Biochemist: The target is a Roadblock/LAMTOR2 domain-containing protein from the TACK group.

Target sequence: MGQEERDFLQKLCDSILNSDKAVRFAGVINNEGKLLIGRYRADIPVPLIKANTEGDTKATSFYSAYQALAINKKFEPDLGQIRFQMTEFDKVTLVSVPLTATNDRFLCISVDAPTYHERVIPKILDIIG

Starting minibinder: MSEEEADRIIKRRRYSYKILYNAFYAALADGEKEAERLVRRFLLSRGISERQVSEIIERIKRAFAQ

In silico complex, binder last:
Amino acid sequence: MGQEERDFLQKLCDSILNSDKAVRFAGVINNEGKLLIGRYRADIPVPLIKANTEGDTKATSFYSAYQALAINKKFEPDLGQIRFQMTEFDKVTLVSVPLTATNDRFLCISVDAPTYHERVIPKILDIIG
Amino acid sequence: MSEEEADRIIKRRRYSYKILYNAFYAALADGEKEAERLVRRFLLSRGISERQVSEIIERIKRAFAQ
């Protein structure tokens, strides 16, 4: 990914982080599940998945995005492109949203739980159009 | 240039006009000049002509002037 796209996507993630106080993390992964960019809300001192490695945080984003990618590949011919996917845990809600028609970029967001997802998800979807 | 035309041009390069609009908005915290540079560099890197890039940026700037 070139620096121009990285700088651009970082600003998009900043917009998403500022869209609602419940947004904890906003980042972008590629179609291999690799985190390309990502930023936590400033007041979050440590990720929920504690580790010596960023692999645990990447693993959470990775699983969520791979699940969305797998569903999209299997069903897209019949159902169309996935619009978004949400997995709600006791402590966090994970949201995956395709950013591109070619599914080479996914937005990955974590949101405080419990949260009123009808307040947060439409704001995010409105930002990316 | 209309928003629909801008969106068609940008979508041939994977992203929507709305995503650009909101990235520009977020970048205004760094100043209008910096926001313009961010979007210009990105659009040029995607292969959009300098003329079309300028037209898209002017449309975005007009939307924020209202």

All structures and binding outcomes here are computed predictions, not measurements.

In the first trial, binder D30, which forms a salt bridge with target K11, becomes tryptophan. Is D30W expected to keep, gain or lose binding?

Structural biologist: Likely to lose a great deal. The variant has no reliable placement on the target. I infer that it gives up a useful charge pair and adds a ring that is hard to accommodate.

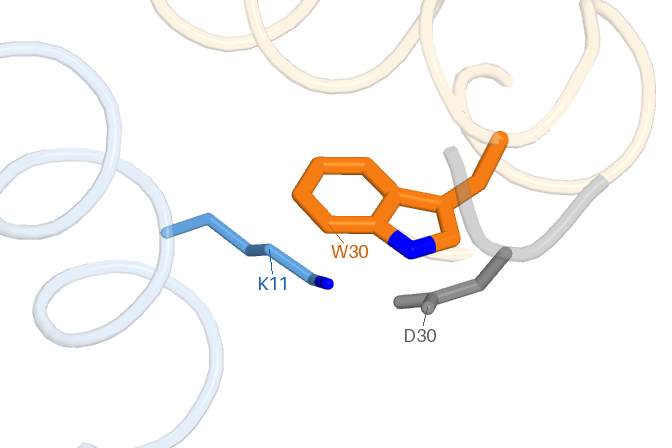
D30W beside target K11, with the old side chain in gray, the new one in orange and the target residue in blue. In every panel, a dashed line is a polar contact in that particular model; a bond that most other predictions lack is treated as absent in the text.

Biochemist: How would you describe the impact of D30L, which puts leucine in place of that same partner of target K11?

Structural biologist: Negative, most likely, though less so than tryptophan. The bound arrangement is again uncertain. Neither replacement can pair with lysine's positive charge, which suggests that the carboxylate matters.

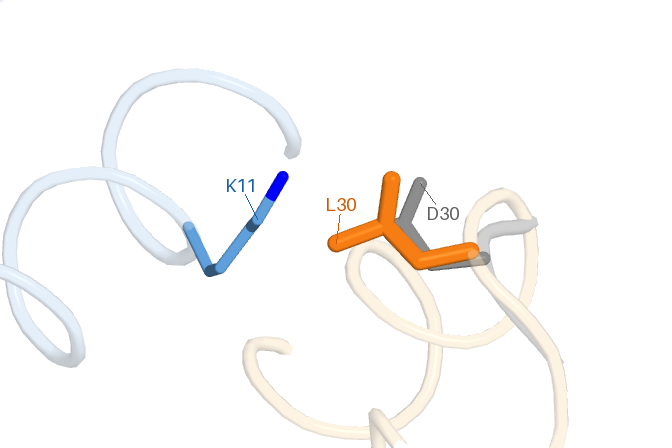
D30L beside target K11.

Biochemist: Binder R41, in helix 3, lies against target E4 and forms salt bridges with both E4 and D7. Is R41I likely to gain or lose affinity?

Structural biologist: Likely to lose affinity. No dependable contacts emerge for the isoleucine, but a short hydrocarbon is presumably a poor substitute for a long, positive side chain facing two acids.

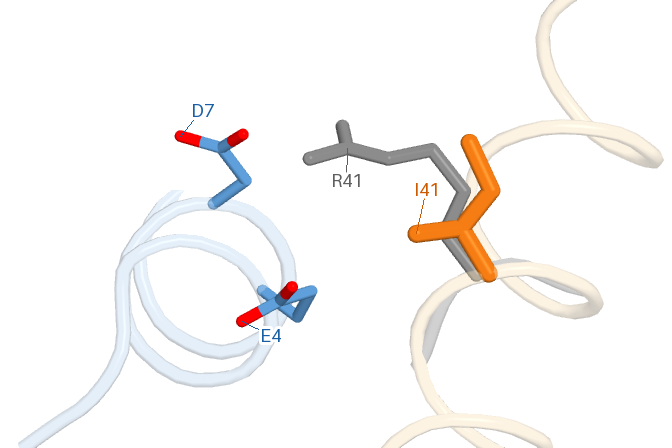
R41I with target E4 and D7.

Biochemist: Binder Y15, in a loop, hydrogen-bonds to target E5 and rests against F8, L9 and T100. Does Y15S improve complementarity?

Structural biologist: No, predicted binding worsens sharply, and the complex cannot be modelled with confidence. Serine keeps a hydroxyl, but probably lacks both the reach for target E5 and the surface to cover the nonpolar residues nearby.

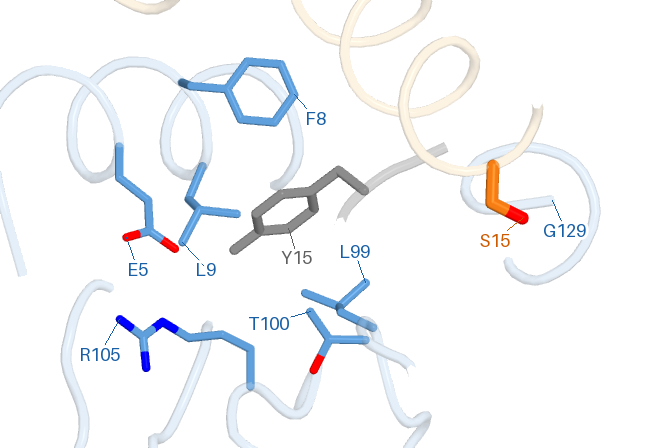
Y15S laid onto the earlier design's pose, with target residues including E5, F8, L9 and T100.

Biochemist: Binder K18, in helix 2, forms a salt bridge with target D126, hydrogen-bonds to its backbone and touches G129. Should K18L keep, gain or lose binding?

Structural biologist: Likely to lose binding. Where this variant sits is unclear. Leucine can supply neither the charge nor the side-chain hydrogen bond, which may account for the loss.

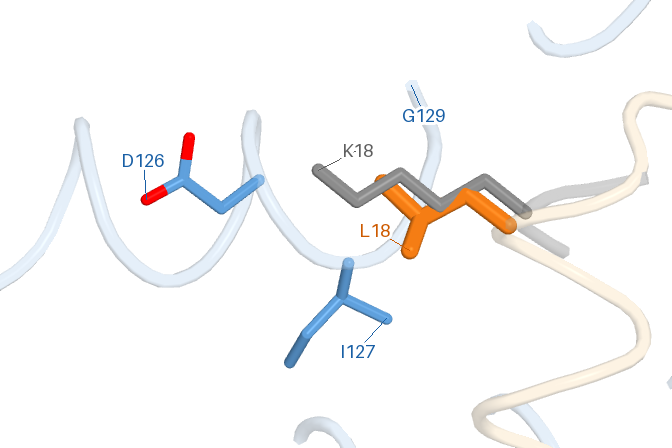
K18L with target D126, I127 and G129.

Biochemist: Binder L20, also in helix 2, leans on target F8. What is the impact of L20V?

Structural biologist: Strongly positive, most likely, and this variant becomes the reference. Valine still meets target F8, and binder A26 gains contact with target K11. Meanwhile, binder R14 loses its salt bridge to target E5, and binder S16 its hydrogen bond to the backbone of target I128. A smaller side chain may let the helix settle better, but the contacts alone don't explain so large a gain.

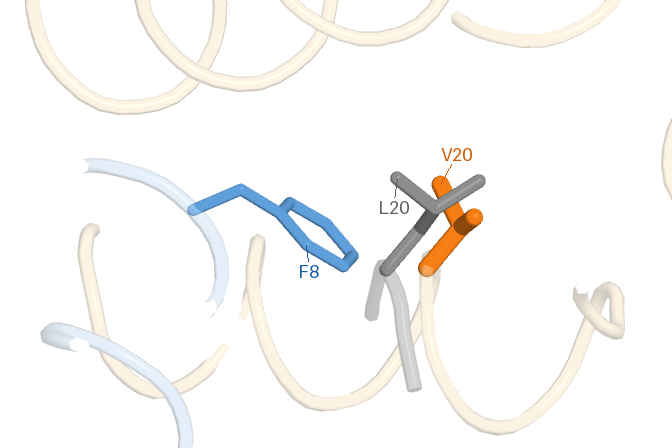
L20V beside target F8.

Biochemist: With V20 carried forward, consider binder I48, a loop residue with no consistent target contact. Is I48V likely to gain or lose affinity?

Structural biologist: Likely neither; affinity probably holds. Valine doesn't engage the target either, so trimming a carbon here seems to matter little. The reference keeps I48.

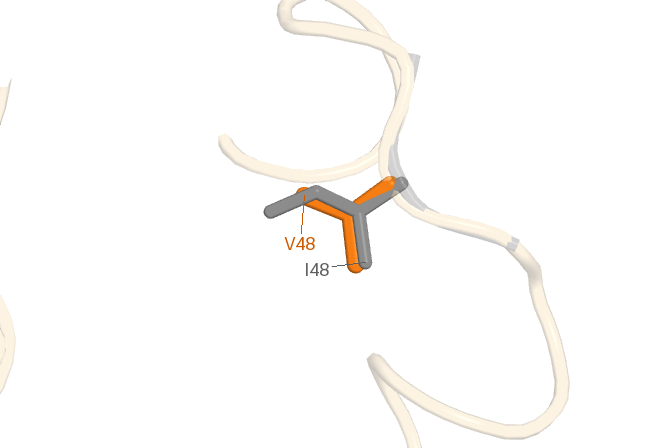
I48V, with no target residue close enough to be drawn.

Biochemist: Binder N22, in helix 2, touches target I127 and hydrogen-bonds to its backbone. Does N22V improve the fit?

Structural biologist: No, computed binding is much worse. Valine still touches target I127 but makes no hydrogen bond. Binder K18 also loses contact with target G129, and binder I19 with target I128. The amide probably fastens this helix to the end of the target chain.

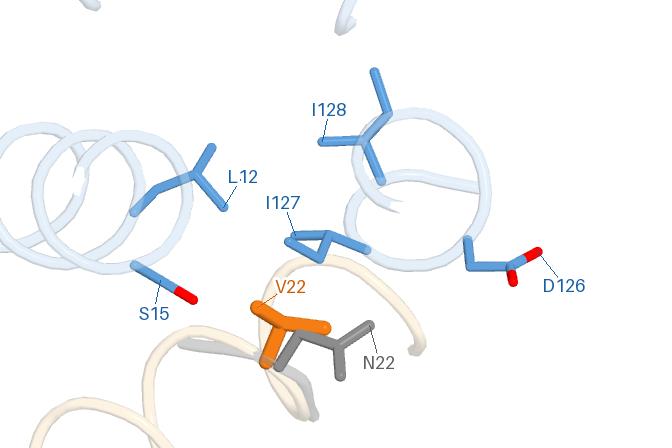
N22V with target L12, S15, D126, I127 and I128.

Biochemist: Binder F42, in helix 3, sits against target E5 and F8. Would you expect F42Y to keep, gain or lose binding?

Structural biologist: Likely to lose binding, although tyrosine keeps both contacts. Binder Y15 now reaches target L99 and R105, and binder R14 leaves target T100. Target E5 regains its salt bridge with binder R14 but loses the one with binder R46. The added hydroxyl may disturb the arrangement around that glutamate.

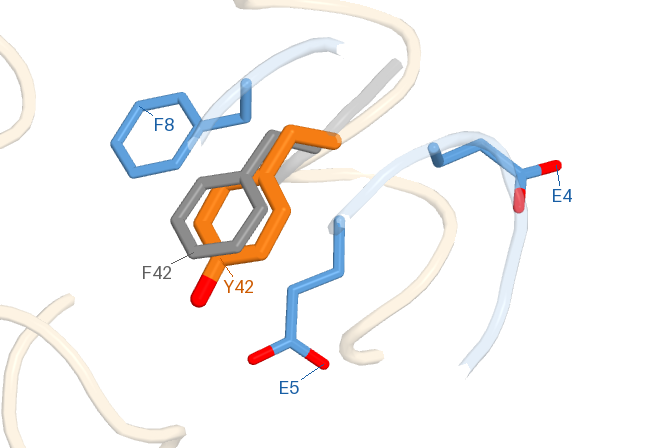
F42Y with target E4, E5 and F8.

Biochemist: How would you describe the impact of F42W, replacing that same ring beside target E5 and F8?

Structural biologist: Very negative, most likely. Tryptophan touches target E4 as well, but binder R46 again loses its bridge to target E5, and binder A26 parts from target K11. Taken with tyrosine, this suggests a space that fits phenylalanine and tolerates extra bulk poorly.

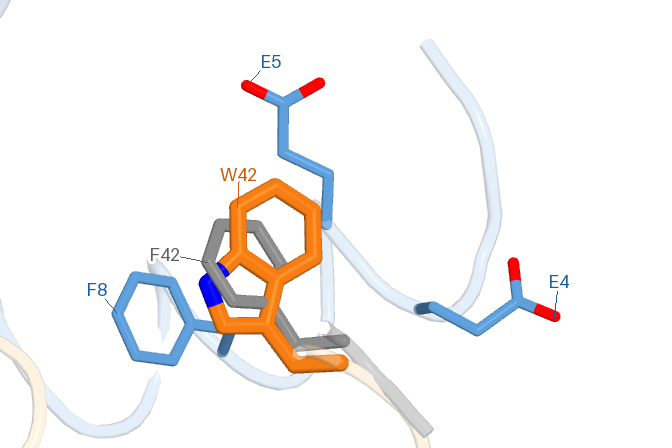
F42W with target E4, E5 and F8.

Biochemist: In the reference, binder I19 reaches from helix 2 to target F8, L12, L99 and I128. Is I19F likely to gain or lose affinity?

Structural biologist: Likely to lose a lot of affinity, with no trustworthy bound structure to inspect. The surroundings are hydrophobic, so I suspect shape: a broad, rigid ring may not fit where branched isoleucine does.

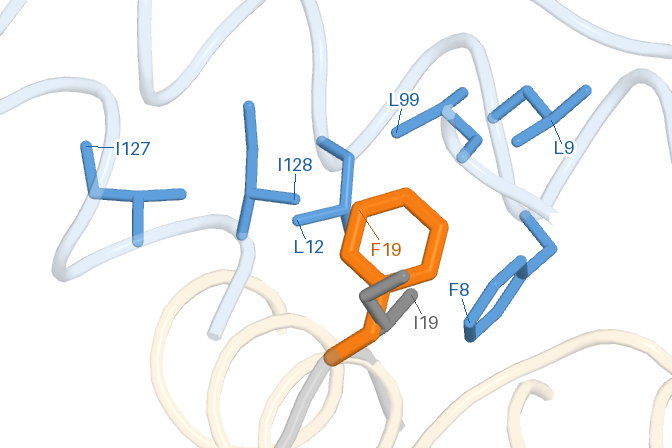
I19F with target F8, L9, L12, L99, I127 and I128.

Biochemist: Binder R14, in the loop before helix 2, now lies against target T100 and T102. Does R14L improve complementarity?

Structural biologist: No, modelled binding worsens. Leucine retains only target T100, although binder S16 recovers its hydrogen bond to target I128. A bulky hydrophobic group apparently offers little to this rather polar target loop.

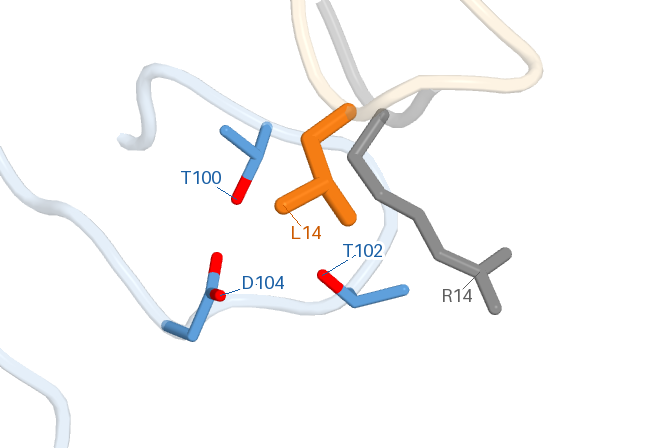
R14L with target T100, T102 and D104.

Biochemist: R14G puts glycine in place of that arginine beside target T100 and T102. Is it expected to keep, gain or lose binding?

Structural biologist: Likely to gain binding, and it joins L20V in the reference. Binder G14 makes a backbone-to-backbone hydrogen bond with target A101. Glycine's small size and flexibility probably let the two loops meet in a way that neither arginine nor leucine allows.

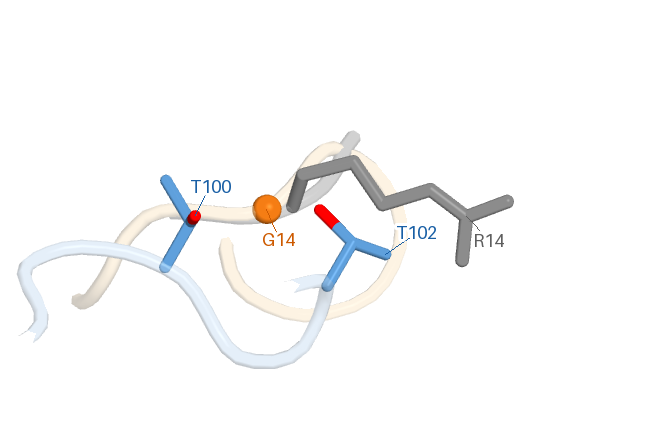
R14G with target T100 and T102.

Biochemist: The binder's own K11, in helix 1, makes no lasting contact with the target. What impact does K11R have?

Structural biologist: Negligible, most likely, so it isn't carried forward. Arginine just grazes target G129, and the hydrogen bond from binder S16 to target I128 returns. Exchanging one positive side chain for another at the rim seems to change little.

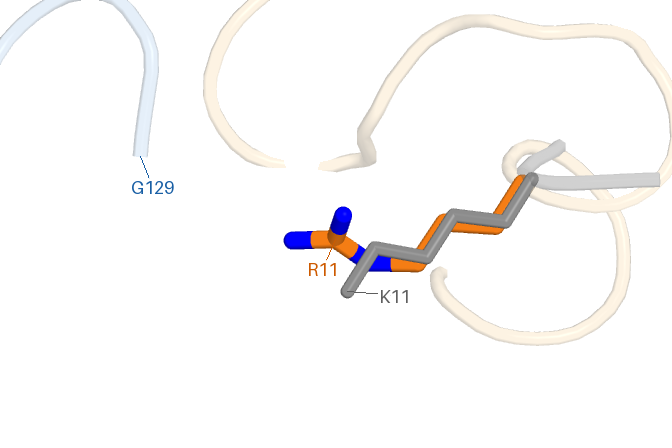
Binder replacement K11R near target G129.

Biochemist: Binder Y15 still hydrogen-bonds to target E5 and covers F8, L9 and T100. Is Y15I likely to gain or lose affinity?

Structural biologist: Likely to lose affinity. Isoleucine only brushes target F8 and L99. Among other shifts, binder G14 loses its bond to target A101, and binder I19 its contact with target L99. Hydrophobicity alone seems unable to replace tyrosine's reach and hydroxyl.

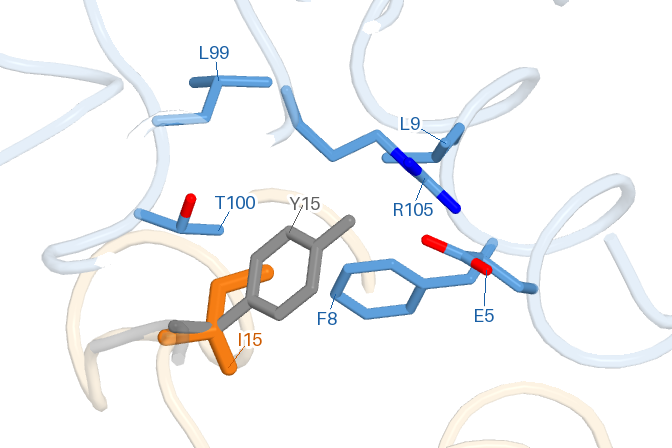
Y15I with target E5, F8, L9, L99, T100 and R105.

Biochemist: With G14 in the reference, binder I19 still contacts target F8, L12, L99 and I128. Does I19F improve complementarity in this setting?

Structural biologist: No, predicted binding again worsens greatly. Here the ring keeps those partners and adds target L9, while binder A23 reaches target L12. However, binder Y15 loses target F8. The ring may crowd its neighbour, so touching more residues need not mean fitting better.

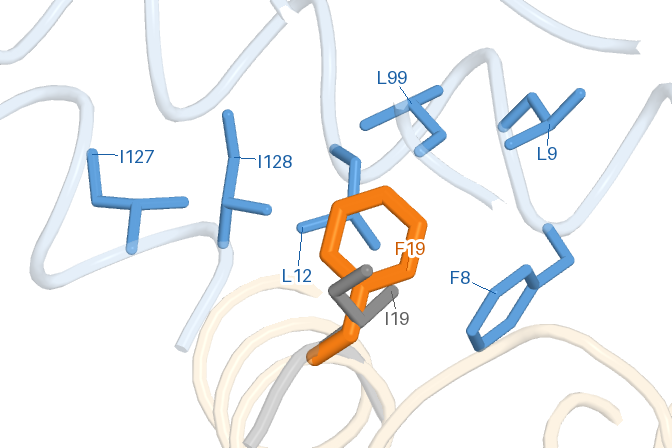
I19F with target F8, L9, L12, L99, I127 and I128.

Biochemist: Binder F64, in helix 4, has no regular partner on the target. Should F64L keep, gain or lose binding?

Structural biologist: Likely to keep it. Leucine also stays out of the interface, which is presumably why little changes. The reference retains F64.

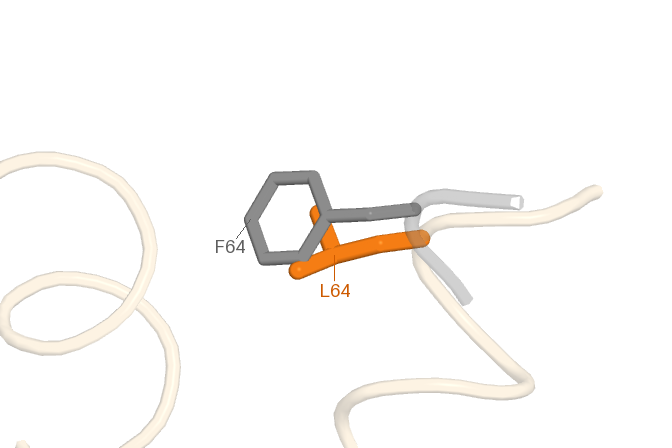
F64L, with no target residue near enough to be drawn.

Biochemist: Binder A26, in helix 2, touches target K11. How would you describe the impact of A26E?

Structural biologist: Negligible, most likely, and alanine stays. Glutamate instead lies against target D14 and S15 and hydrogen-bonds to target N18. Binder S16 regains its bond to target I128, but binder Y15 loses target F8 and binder I19 loses target L99. The polar gains may simply offset the lost hydrophobic packing.

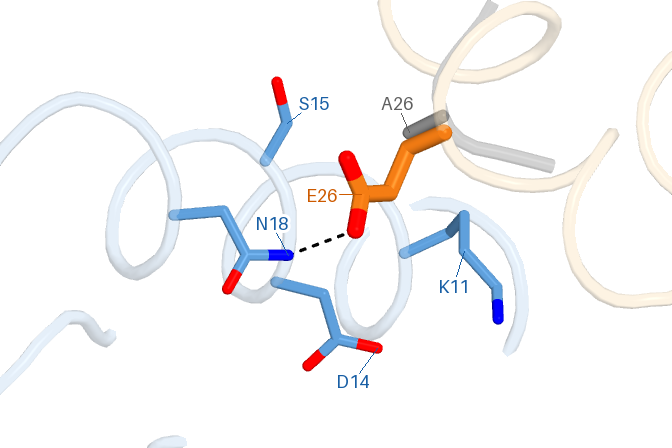
A26E with target K11, D14, S15 and N18.

Biochemist: Y15N swaps an amide for the binder tyrosine that contacts target E5, F8, L9 and T100. Is it likely to gain or lose affinity?

Structural biologist: Likely to lose affinity by a wide margin. Asparagine makes only glancing contact with target L99 and T100, and binder R46 loses its salt bridge to target E5. Like serine, it is probably too short and polar, whereas isoleucine at least preserves some nonpolar surface.

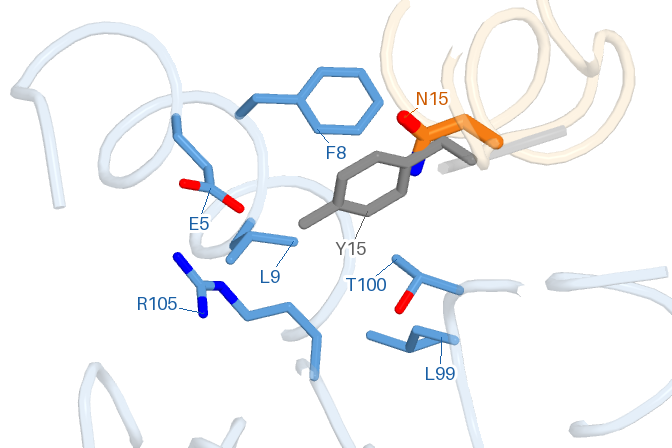
Y15N with target E5, F8, L9, L99, T100 and R105.

Biochemist: Which design ranks best overall?

Structural biologist: The one carrying L20V and R14G, which is predicted to bind far better than the start and has a confidently modelled interface.

Its sequence: MSEEEADRIIKRRGYSYKIVYNAFYAALADGEKEAERLVRRFLLSRGISERQVSEIIERIKRAFAQ

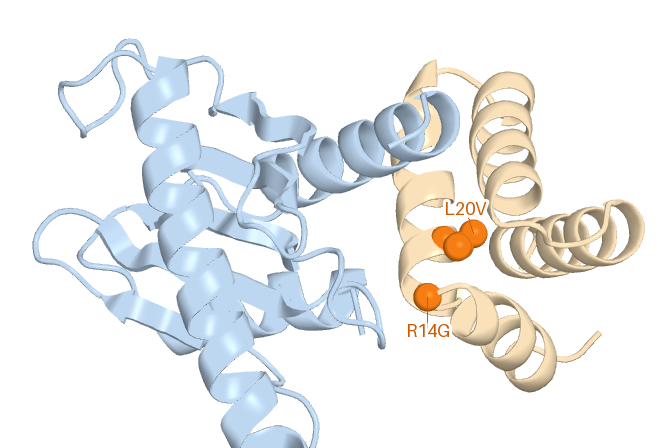
The whole final complex, with the target in pale blue, the binder in pale orange and the changes L20V and R14G marked as orange spheres.

Biochemist: What does this target want from a binder?

Structural biologist: The predictions favor a closely fitted hydrophobic centre around target F8. On the binder, that means tyrosine at 15, isoleucine at 19, valine at 20 and phenylalanine at 42. They disfavor larger side chains at 19 and 42, leucine at 20, and shorter substitutes at 15.

Around that centre, they favor matched charges: binder D30 with target K11, binder R41 with target D7 and binder K18 with target D126. Binder R46 pairs with target E5, though no trial tests it directly. They also favor hydrogen bonds to the target's backbone, from binder N22 to target I127 and from binder G14 to target A101, with glycine preferred over arginine or leucine.

Binder positions 11, 26, 48 and 64 appear to tolerate the replacements tried, without benefit. At 18, 22, 30 and 41, the predictions favor keeping the polar side chains and avoiding hydrophobic ones.